Biochemist: The target is a CGGC domain protein: MIKIGTLTCLHSNNVCARVGCLKAFQNRSDFFDGYSPDTLLGAMMTCNGCKSVNPKEPDVDEEILEKIDRLVSEEIKVVHVGACRLDREKKECPRIAKICEMIESRGIQVVRGTHRES

The starting nanobody, numbered sequentially rather than by an antibody scheme, is: QVQLVETGGGLVQPGGSLRLSCTASGFTFNKSVMYWVRQAPGKGLEWLSGISYKGSYASYARSVKGRFTISRDNAKNTLYLQMNSLQPDDTAVYFCVKLSDGYYSDVFFDYWGQGTQVTVSS

Predicted complex (target, then binder):
Amino acid sequence: MIKIGTLTCLHSNNVCARVGCLKAFQNRSDFFDGYSPDTLLGAMMTCNGCKSVNPKEPDVDEEILEKIDRLVSEEIKVVHVGACRLDREKKECPRIAKICEMIESRGIQVVRGTHRES
Amino acid sequence: QVQLVETGGGLVQPGGSLRLSCTASGFTFNKSVMYWVRQAPGKGLEWLSGISYKGSYASYARSVKGRFTISRDNAKNTLYLQMNSLQPDDTAVYFCVKLSDGYYSDVFFDYWGQGTQVTVSS
């Protein structure tokens, strides 16, 4: 049995209820294809906001560090990152990219994908 | 085939220093996240430090922060752990680990070296 988590853009909460990500996981479809039925979704976290709202870089942001410590202590093995990491020009948010490096440095895999848009 | 070979272990007095090296082959080293783990006698595995594939970010367990420094030389396919101010409770086998880049079917099979013994003793 493994535990997985998600990382999403905080700003996307204004318009995204995470239905697509949750359905893809429940159905083991899209980027969740291949997970066993007993795989648990054990964590959901955000980037804690863009630079204008949260000027601290993630690697000195105690709140981000605490969240990542929680992923480790809960034995989260994989973190899936939603498409909300991308701006309208399909460029990845640098804050999320840095958080992904931090998560990976702890021995947790990062997968850039959840559901596919139809 | 992925191969990781650790060197640089040995016997050292308390307060001493050692530099561990891990030579990698069989994969694209500069696109792989690497980390160090140790196992003290009769104890479980302890994660120590990880480093991003470009070397731009490194993290440390609280037990070694300030004393140990992880680094990598992507041109030589080599990972390093500089260990300073060593104490008897740092005695362990030290392993170099490559983070797997697969997930659902491969997520449990990070690739490990054979380990190198570090003994800190008077």

All structures and binding outcomes here are computed predictions, not experimental measurements.

What happens in the first step, with S59L and Y104D in the binder?

Structural biologist: Predicted binding is greatly reduced. In the starting binder, Ser59 in CDR2 hydrogen-bonds to target Ser105, and Tyr104 in CDR3 rests against target Asp33, Gly34 and Tyr35. The variant cannot be placed reliably. Leucine lacks the hydroxyl, and aspartate replaces a ring with a negative charge near Asp33, so either mutation could be responsible.

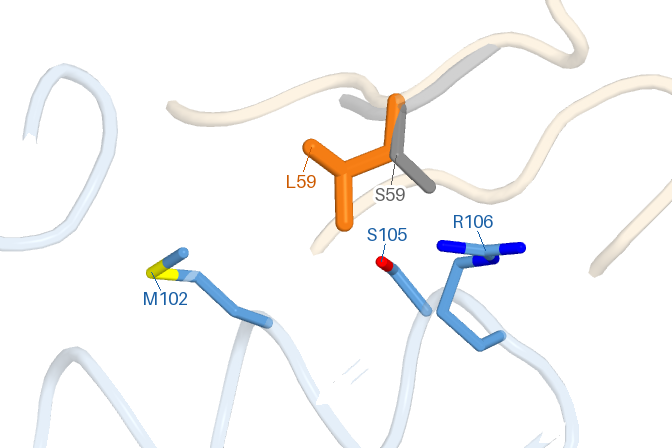
S59L, overlaid on the earlier pose near target Met102, Ser105 and Arg106, with the old side chain gray, the new one orange and target residues blue. Dashes in these pictures mark polar contacts in a single prediction; some don't hold up in repeat predictions, and the text doesn't count them.

Biochemist: What about D110F in CDR3?

Structural biologist: Predicted binding is essentially unchanged, so the start remains the running best. Binder Asp110 only grazes target Gly107 and Gln109, and phenylalanine finds no lasting partner. Elsewhere, hydrogen bonds form to the backbone of target Glu104 and Asp33 while binder Leu99 loses packing, changes that may offset each other.

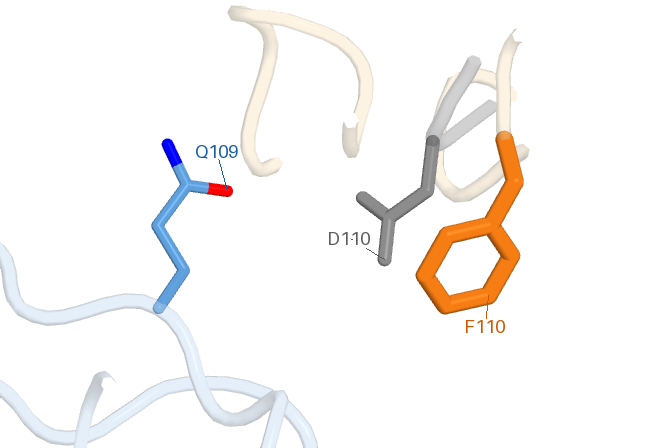
D110F beside target Gln109.

Biochemist: And F108S, in the same loop?

Structural biologist: It is predicted to impair binding. Binder Phe108 lies against target Ile2, and with serine there is no dependable pose. A small polar side chain probably cannot replace that hydrophobic contact.

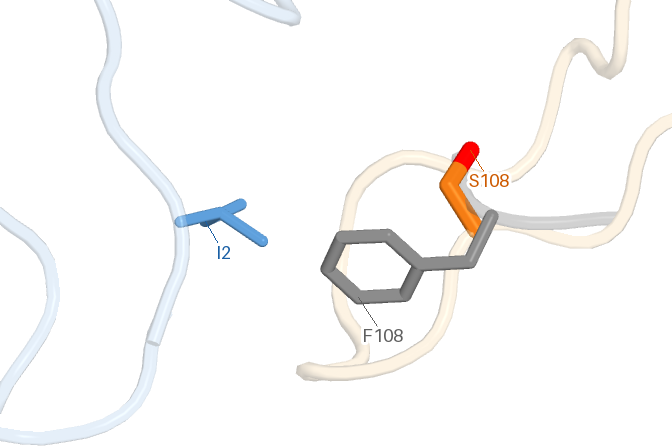
F108S beside target Ile2.

Biochemist: How does Y57Q in CDR2 fare?

Structural biologist: The variant is predicted to bind much more weakly. Binder Tyr57 spreads across target Asp59 and the helical residues Lys98, Met102 and Ser105. The glutamine variant has no clear placement, which suggests that this surface needs the broad ring.

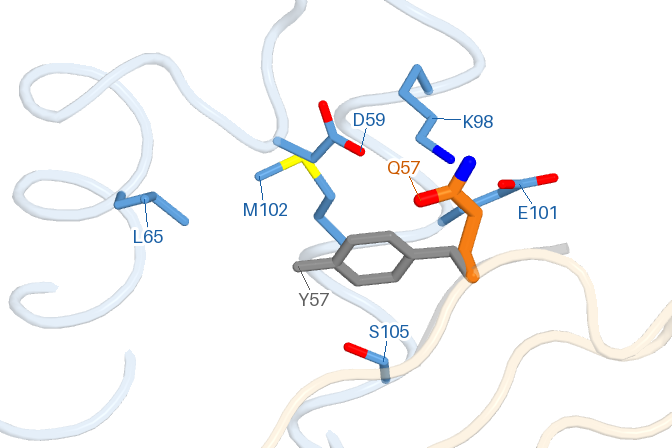
Y57Q, overlaid on the earlier pose among target Asp59, Lys98, Met102 and Ser105.

Biochemist: What does Y53K do?

Structural biologist: Predicted binding is improved, and this becomes the running best. The contacts don't explain why. Binder Tyr53 in CDR2 has no stable partner, the new lysine sits near the similarly charged target Arg112, and binder Ser100 loses its backbone hydrogen bond to target Gln109.

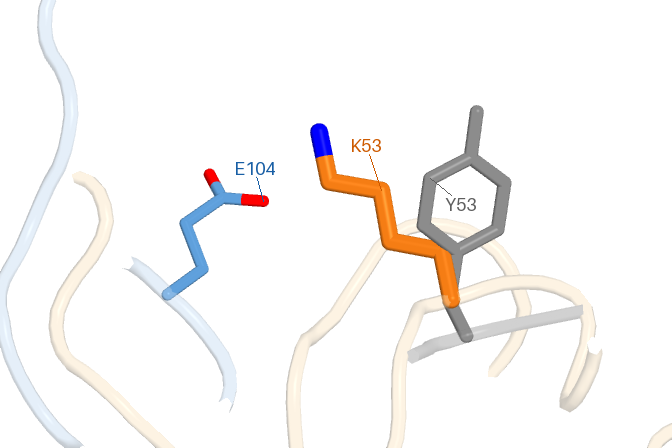
Y53K beside target Glu104.

Biochemist: With Lys53 carried forward, what comes of Y57D?

Structural biologist: It is predicted to impair binding severely. Binder Tyr57 still covers the same patch in the running best, whereas the variant has no reliable pose. Aspartate is probably too short to fill that space, and its charge may be unwelcome near target Asp59 and Glu101.

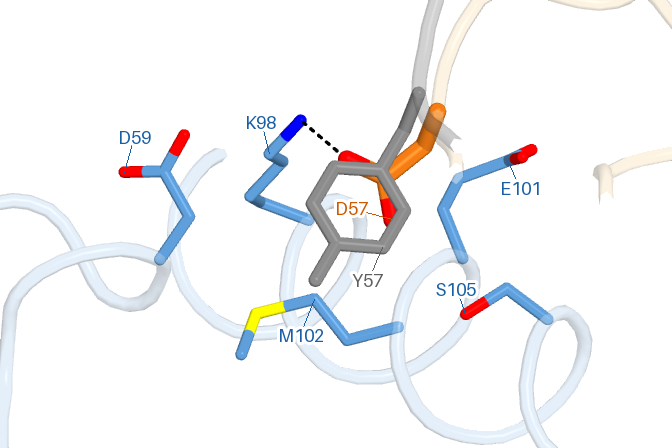
Y57D among target Asp59, Lys98, Glu101, Met102 and Ser105.

Biochemist: And S59R?

Structural biologist: Predicted binding is sharply reduced. Binder Ser59 hydrogen-bonds to both the side chain and the backbone of target Ser105, and the arginine variant cannot be positioned with confidence. Such a close approach probably leaves room only for a small residue, which would also fit the earlier step containing leucine.

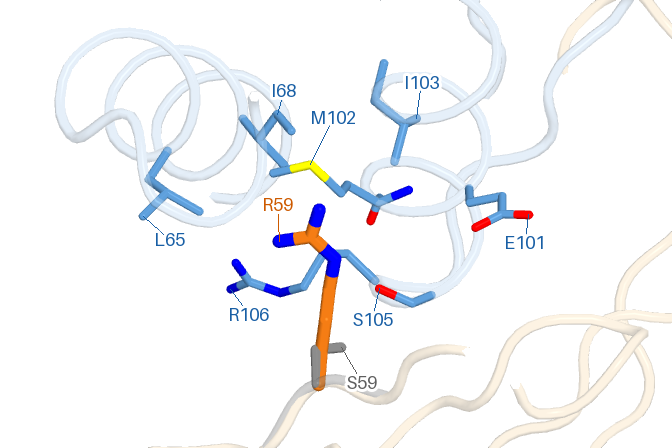
S59R, overlaid on the earlier pose near target Met102, Ser105 and Arg106.

Biochemist: What is the result of Y57E?

Structural biologist: This variant is predicted to bind more weakly, though the loss is smaller than with aspartate. Binder Glu57 forms a salt bridge with target Lys98 and touches Glu101 and Met102, but it puts a negative charge by target Asp59, where tyrosine makes a packing contact. Nearby contacts shift, with gains at target Glu101 and losses at Arg106 and Gly107. The salt bridge seems to compensate only partly for the ring.

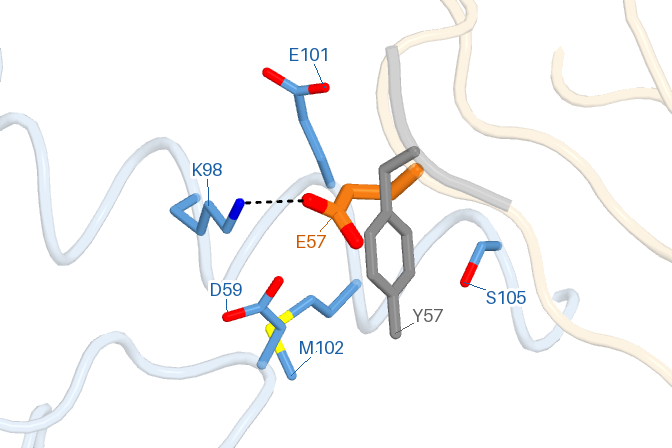
Y57E among target Asp59, Lys98, Glu101 and Met102.

Biochemist: How about L99R in CDR3?

Structural biologist: It is predicted to improve binding, and it joins Lys53 in the running best. Binder Leu99 sits against target Glu104, Gly107 and Ile108, while arginine only brushes Gly107. Around it, however, target Glu104 gains a salt bridge from binder Lys53 and a hydrogen bond to its backbone from binder Tyr35. Binder Tyr103 also shifts its packing from target Phe31 to target Tyr35. The benefit may therefore be indirect, arising from how the other residues settle.

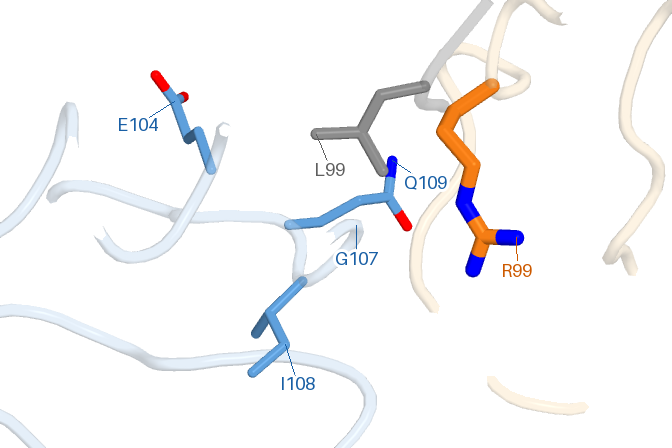
L99R near target Glu104, Gly107, Ile108 and Gln109.

Biochemist: What do Y104I and V107E do together?

Structural biologist: The pair is predicted to tighten binding, so both are carried forward. Binder Ile104 lies against target Gly34 and Tyr35, just as the tyrosine does, and neither valine nor glutamate at binder position 107 holds a steady contact. The contacts offer no explanation, and neither mutation can be credited alone.

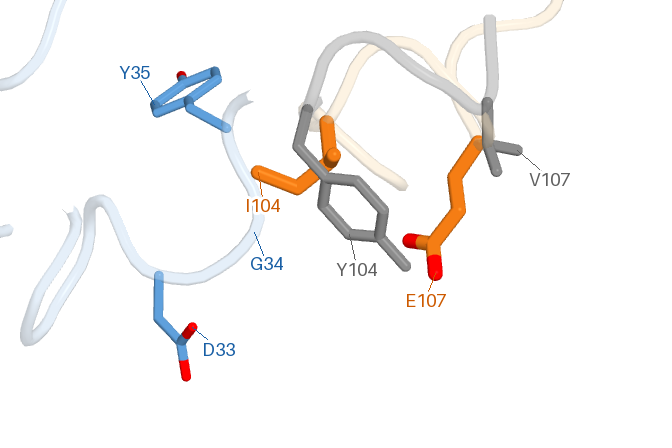
Y104I and V107E, with target Asp33, Gly34 and Tyr35.

Biochemist: Back in CDR2, what about S52N?

Structural biologist: Predicted binding is greatly reduced. Binder Ser52 fits against target Glu101, whereas asparagine only skims Glu101, Glu104 and Ser105. Binder Tyr35 and Ser59 also lose their hydrogen bonds to the target backbone. Even this modest extra bulk may disturb the fit along the helix.

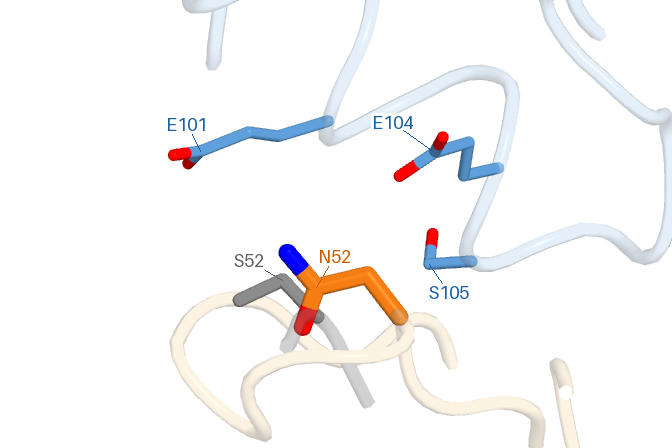
S52N near target Glu101, Glu104 and Ser105.

Biochemist: And Y57V?

Structural biologist: The variant is predicted to bind far more weakly. Binder Val57 keeps contact with target Lys98, Glu101 and Met102 but lacks tyrosine's reach to Asp59 and Ser105. Binder Ser59 gains some packing yet loses its hydrogen bond to the backbone of target Ser105. Alongside glutamine, aspartate and glutamate, valine suggests that neither polarity nor a small hydrophobic group replaces the ring's coverage.

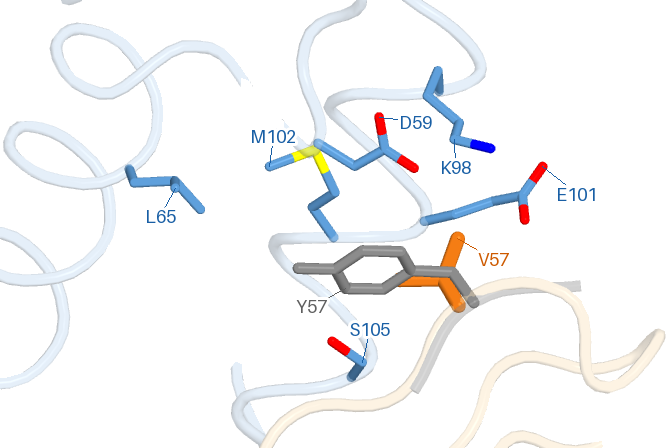
Y57V among target Asp59, Lys98, Glu101, Met102 and Ser105.

Biochemist: What happens with Y35F and G50H in the binder?

Structural biologist: Together they are predicted to impair binding heavily. Binder Tyr35 in CDR1 hydrogen-bonds to the backbone of target Glu104 and leans on Gly107, while binder Gly50 lightly touches target Ser105. No trustworthy pose emerges for the variant. Phenylalanine removes the hydroxyl and histidine may crowd the helix, but this step cannot separate those effects.

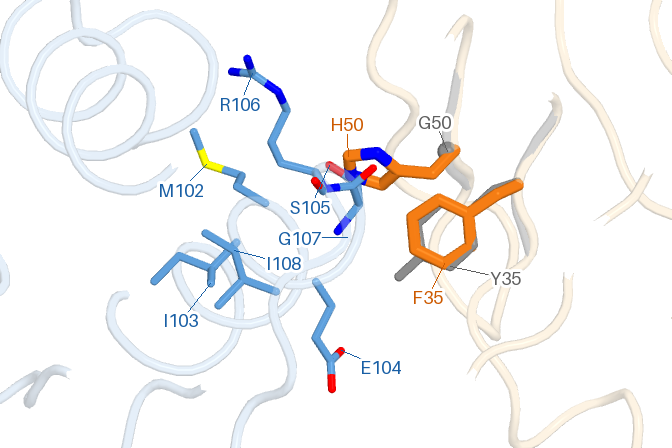
Y35F and G50H, overlaid on the earlier pose near target Glu104, Ser105 and Gly107.

Biochemist: How does F108V compare with the running best?

Structural biologist: Predicted binding is about unchanged, and phenylalanine stays. Binder Phe108 now rests on target Gln109, while valine makes no persistent contact, so that interaction looks dispensable. Given the loss with serine, hydrophobic character may matter here, although that mutation is made in a different background.

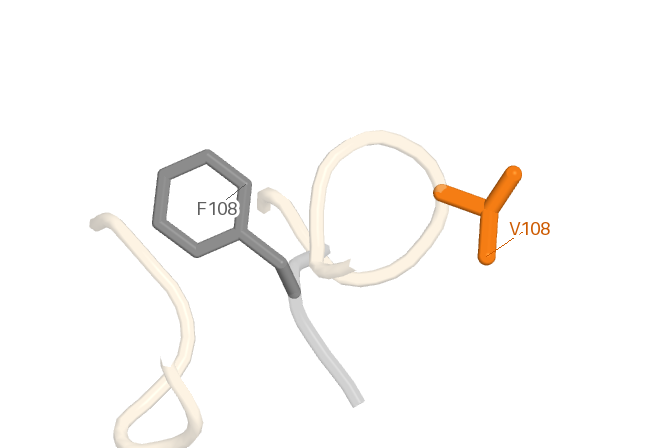
F108V, with the old binder laid onto the new pose and no target residue close enough to draw.

Biochemist: What about S56R in CDR2?

Structural biologist: Predicted binding is strongly reduced. Binder Ser56 hydrogen-bonds to target Glu101, and arginine makes a salt bridge there instead, but binder Tyr57 loses its packing against target Lys98. The long side chain may unsettle its neighbour, at a cost that an added charge pair does not repay.

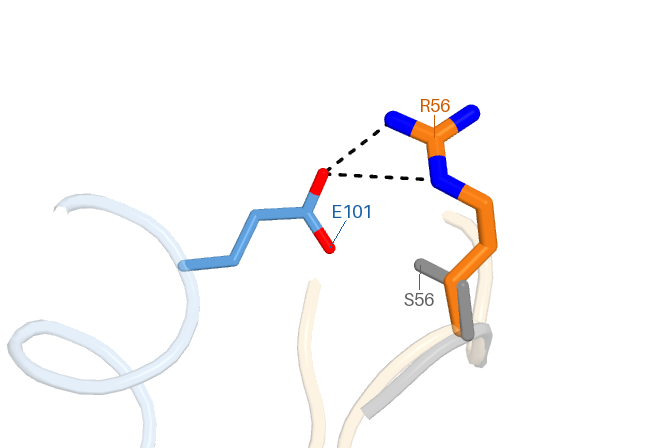
S56R beside target Glu101.

Biochemist: And S100T with I104W?

Structural biologist: That variant is predicted to bind much more weakly. Binder Thr100 keeps serine's backbone hydrogen bond to target Gln109, and Trp104 touches target Gly34 and Tyr35 as isoleucine does. Both mutations add bulk, but the contacts don't account for the loss or show which causes it.

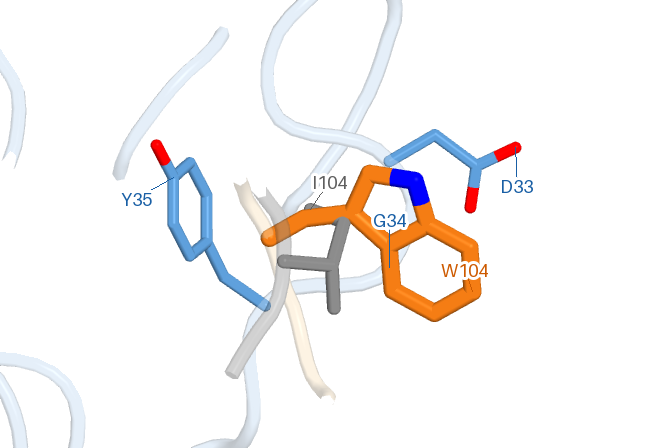
I104W near target Asp33, Gly34 and Tyr35.

Biochemist: Which design is best overall?

Structural biologist: The one carrying Y53K, L99R, Y104I and V107E. Its predicted binding is greatly improved over the start, and its interface is modelled with moderate confidence. Its sequence is: QVQLVETGGGLVQPGGSLRLSCTASGFTFNKSVMYWVRQAPGKGLEWLSGISKKGSYASYARSVKGRFTISRDNAKNTLYLQMNSLQPDDTAVYFCVKRSDGYISDEFFDYWGQGTQVTVSS

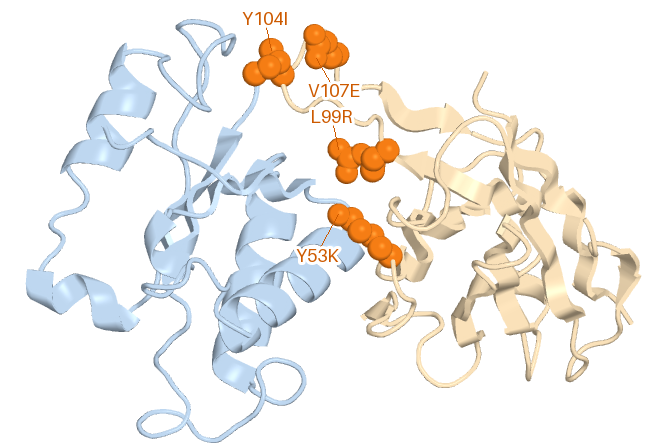
The whole final complex, with the target pale blue, the binder pale orange and the side chains that differ from the start as orange spheres.

Biochemist: So what does this target want from a binder?

Structural biologist: Along the target helix from Lys98 to Arg106, the predictions favor a broad aromatic side chain at binder position 57, surrounded by small serines at 52, 56 and 59. In the best model, target Glu104 takes a salt bridge from binder Lys53 and a hydrogen bond to its backbone from binder Tyr35. Arginine is preferred to leucine at binder position 99, where it ends up hydrogen-bonding to the backbone of target Gly107.

Further along CDR3, the backbones of Ser100 and Gly102 hold target Gln109. Binder Tyr103 nestles among target Tyr35, Val78, His80 and Val111, though no step tests its importance. Binder Ile104 covers target Gly34 and Tyr35 and is favored in combination with binder Glu107.

The predictions argue against trading binder Tyr57 for smaller or acidic residues, or enlarging the serines around it, even when a salt bridge results. They also disfavor the pairs S59L with Y104D, Y35F with G50H, and S100T with I104W. They favor preserving the close fit against the helix and making changes around it, at binder position 53 and in CDR3.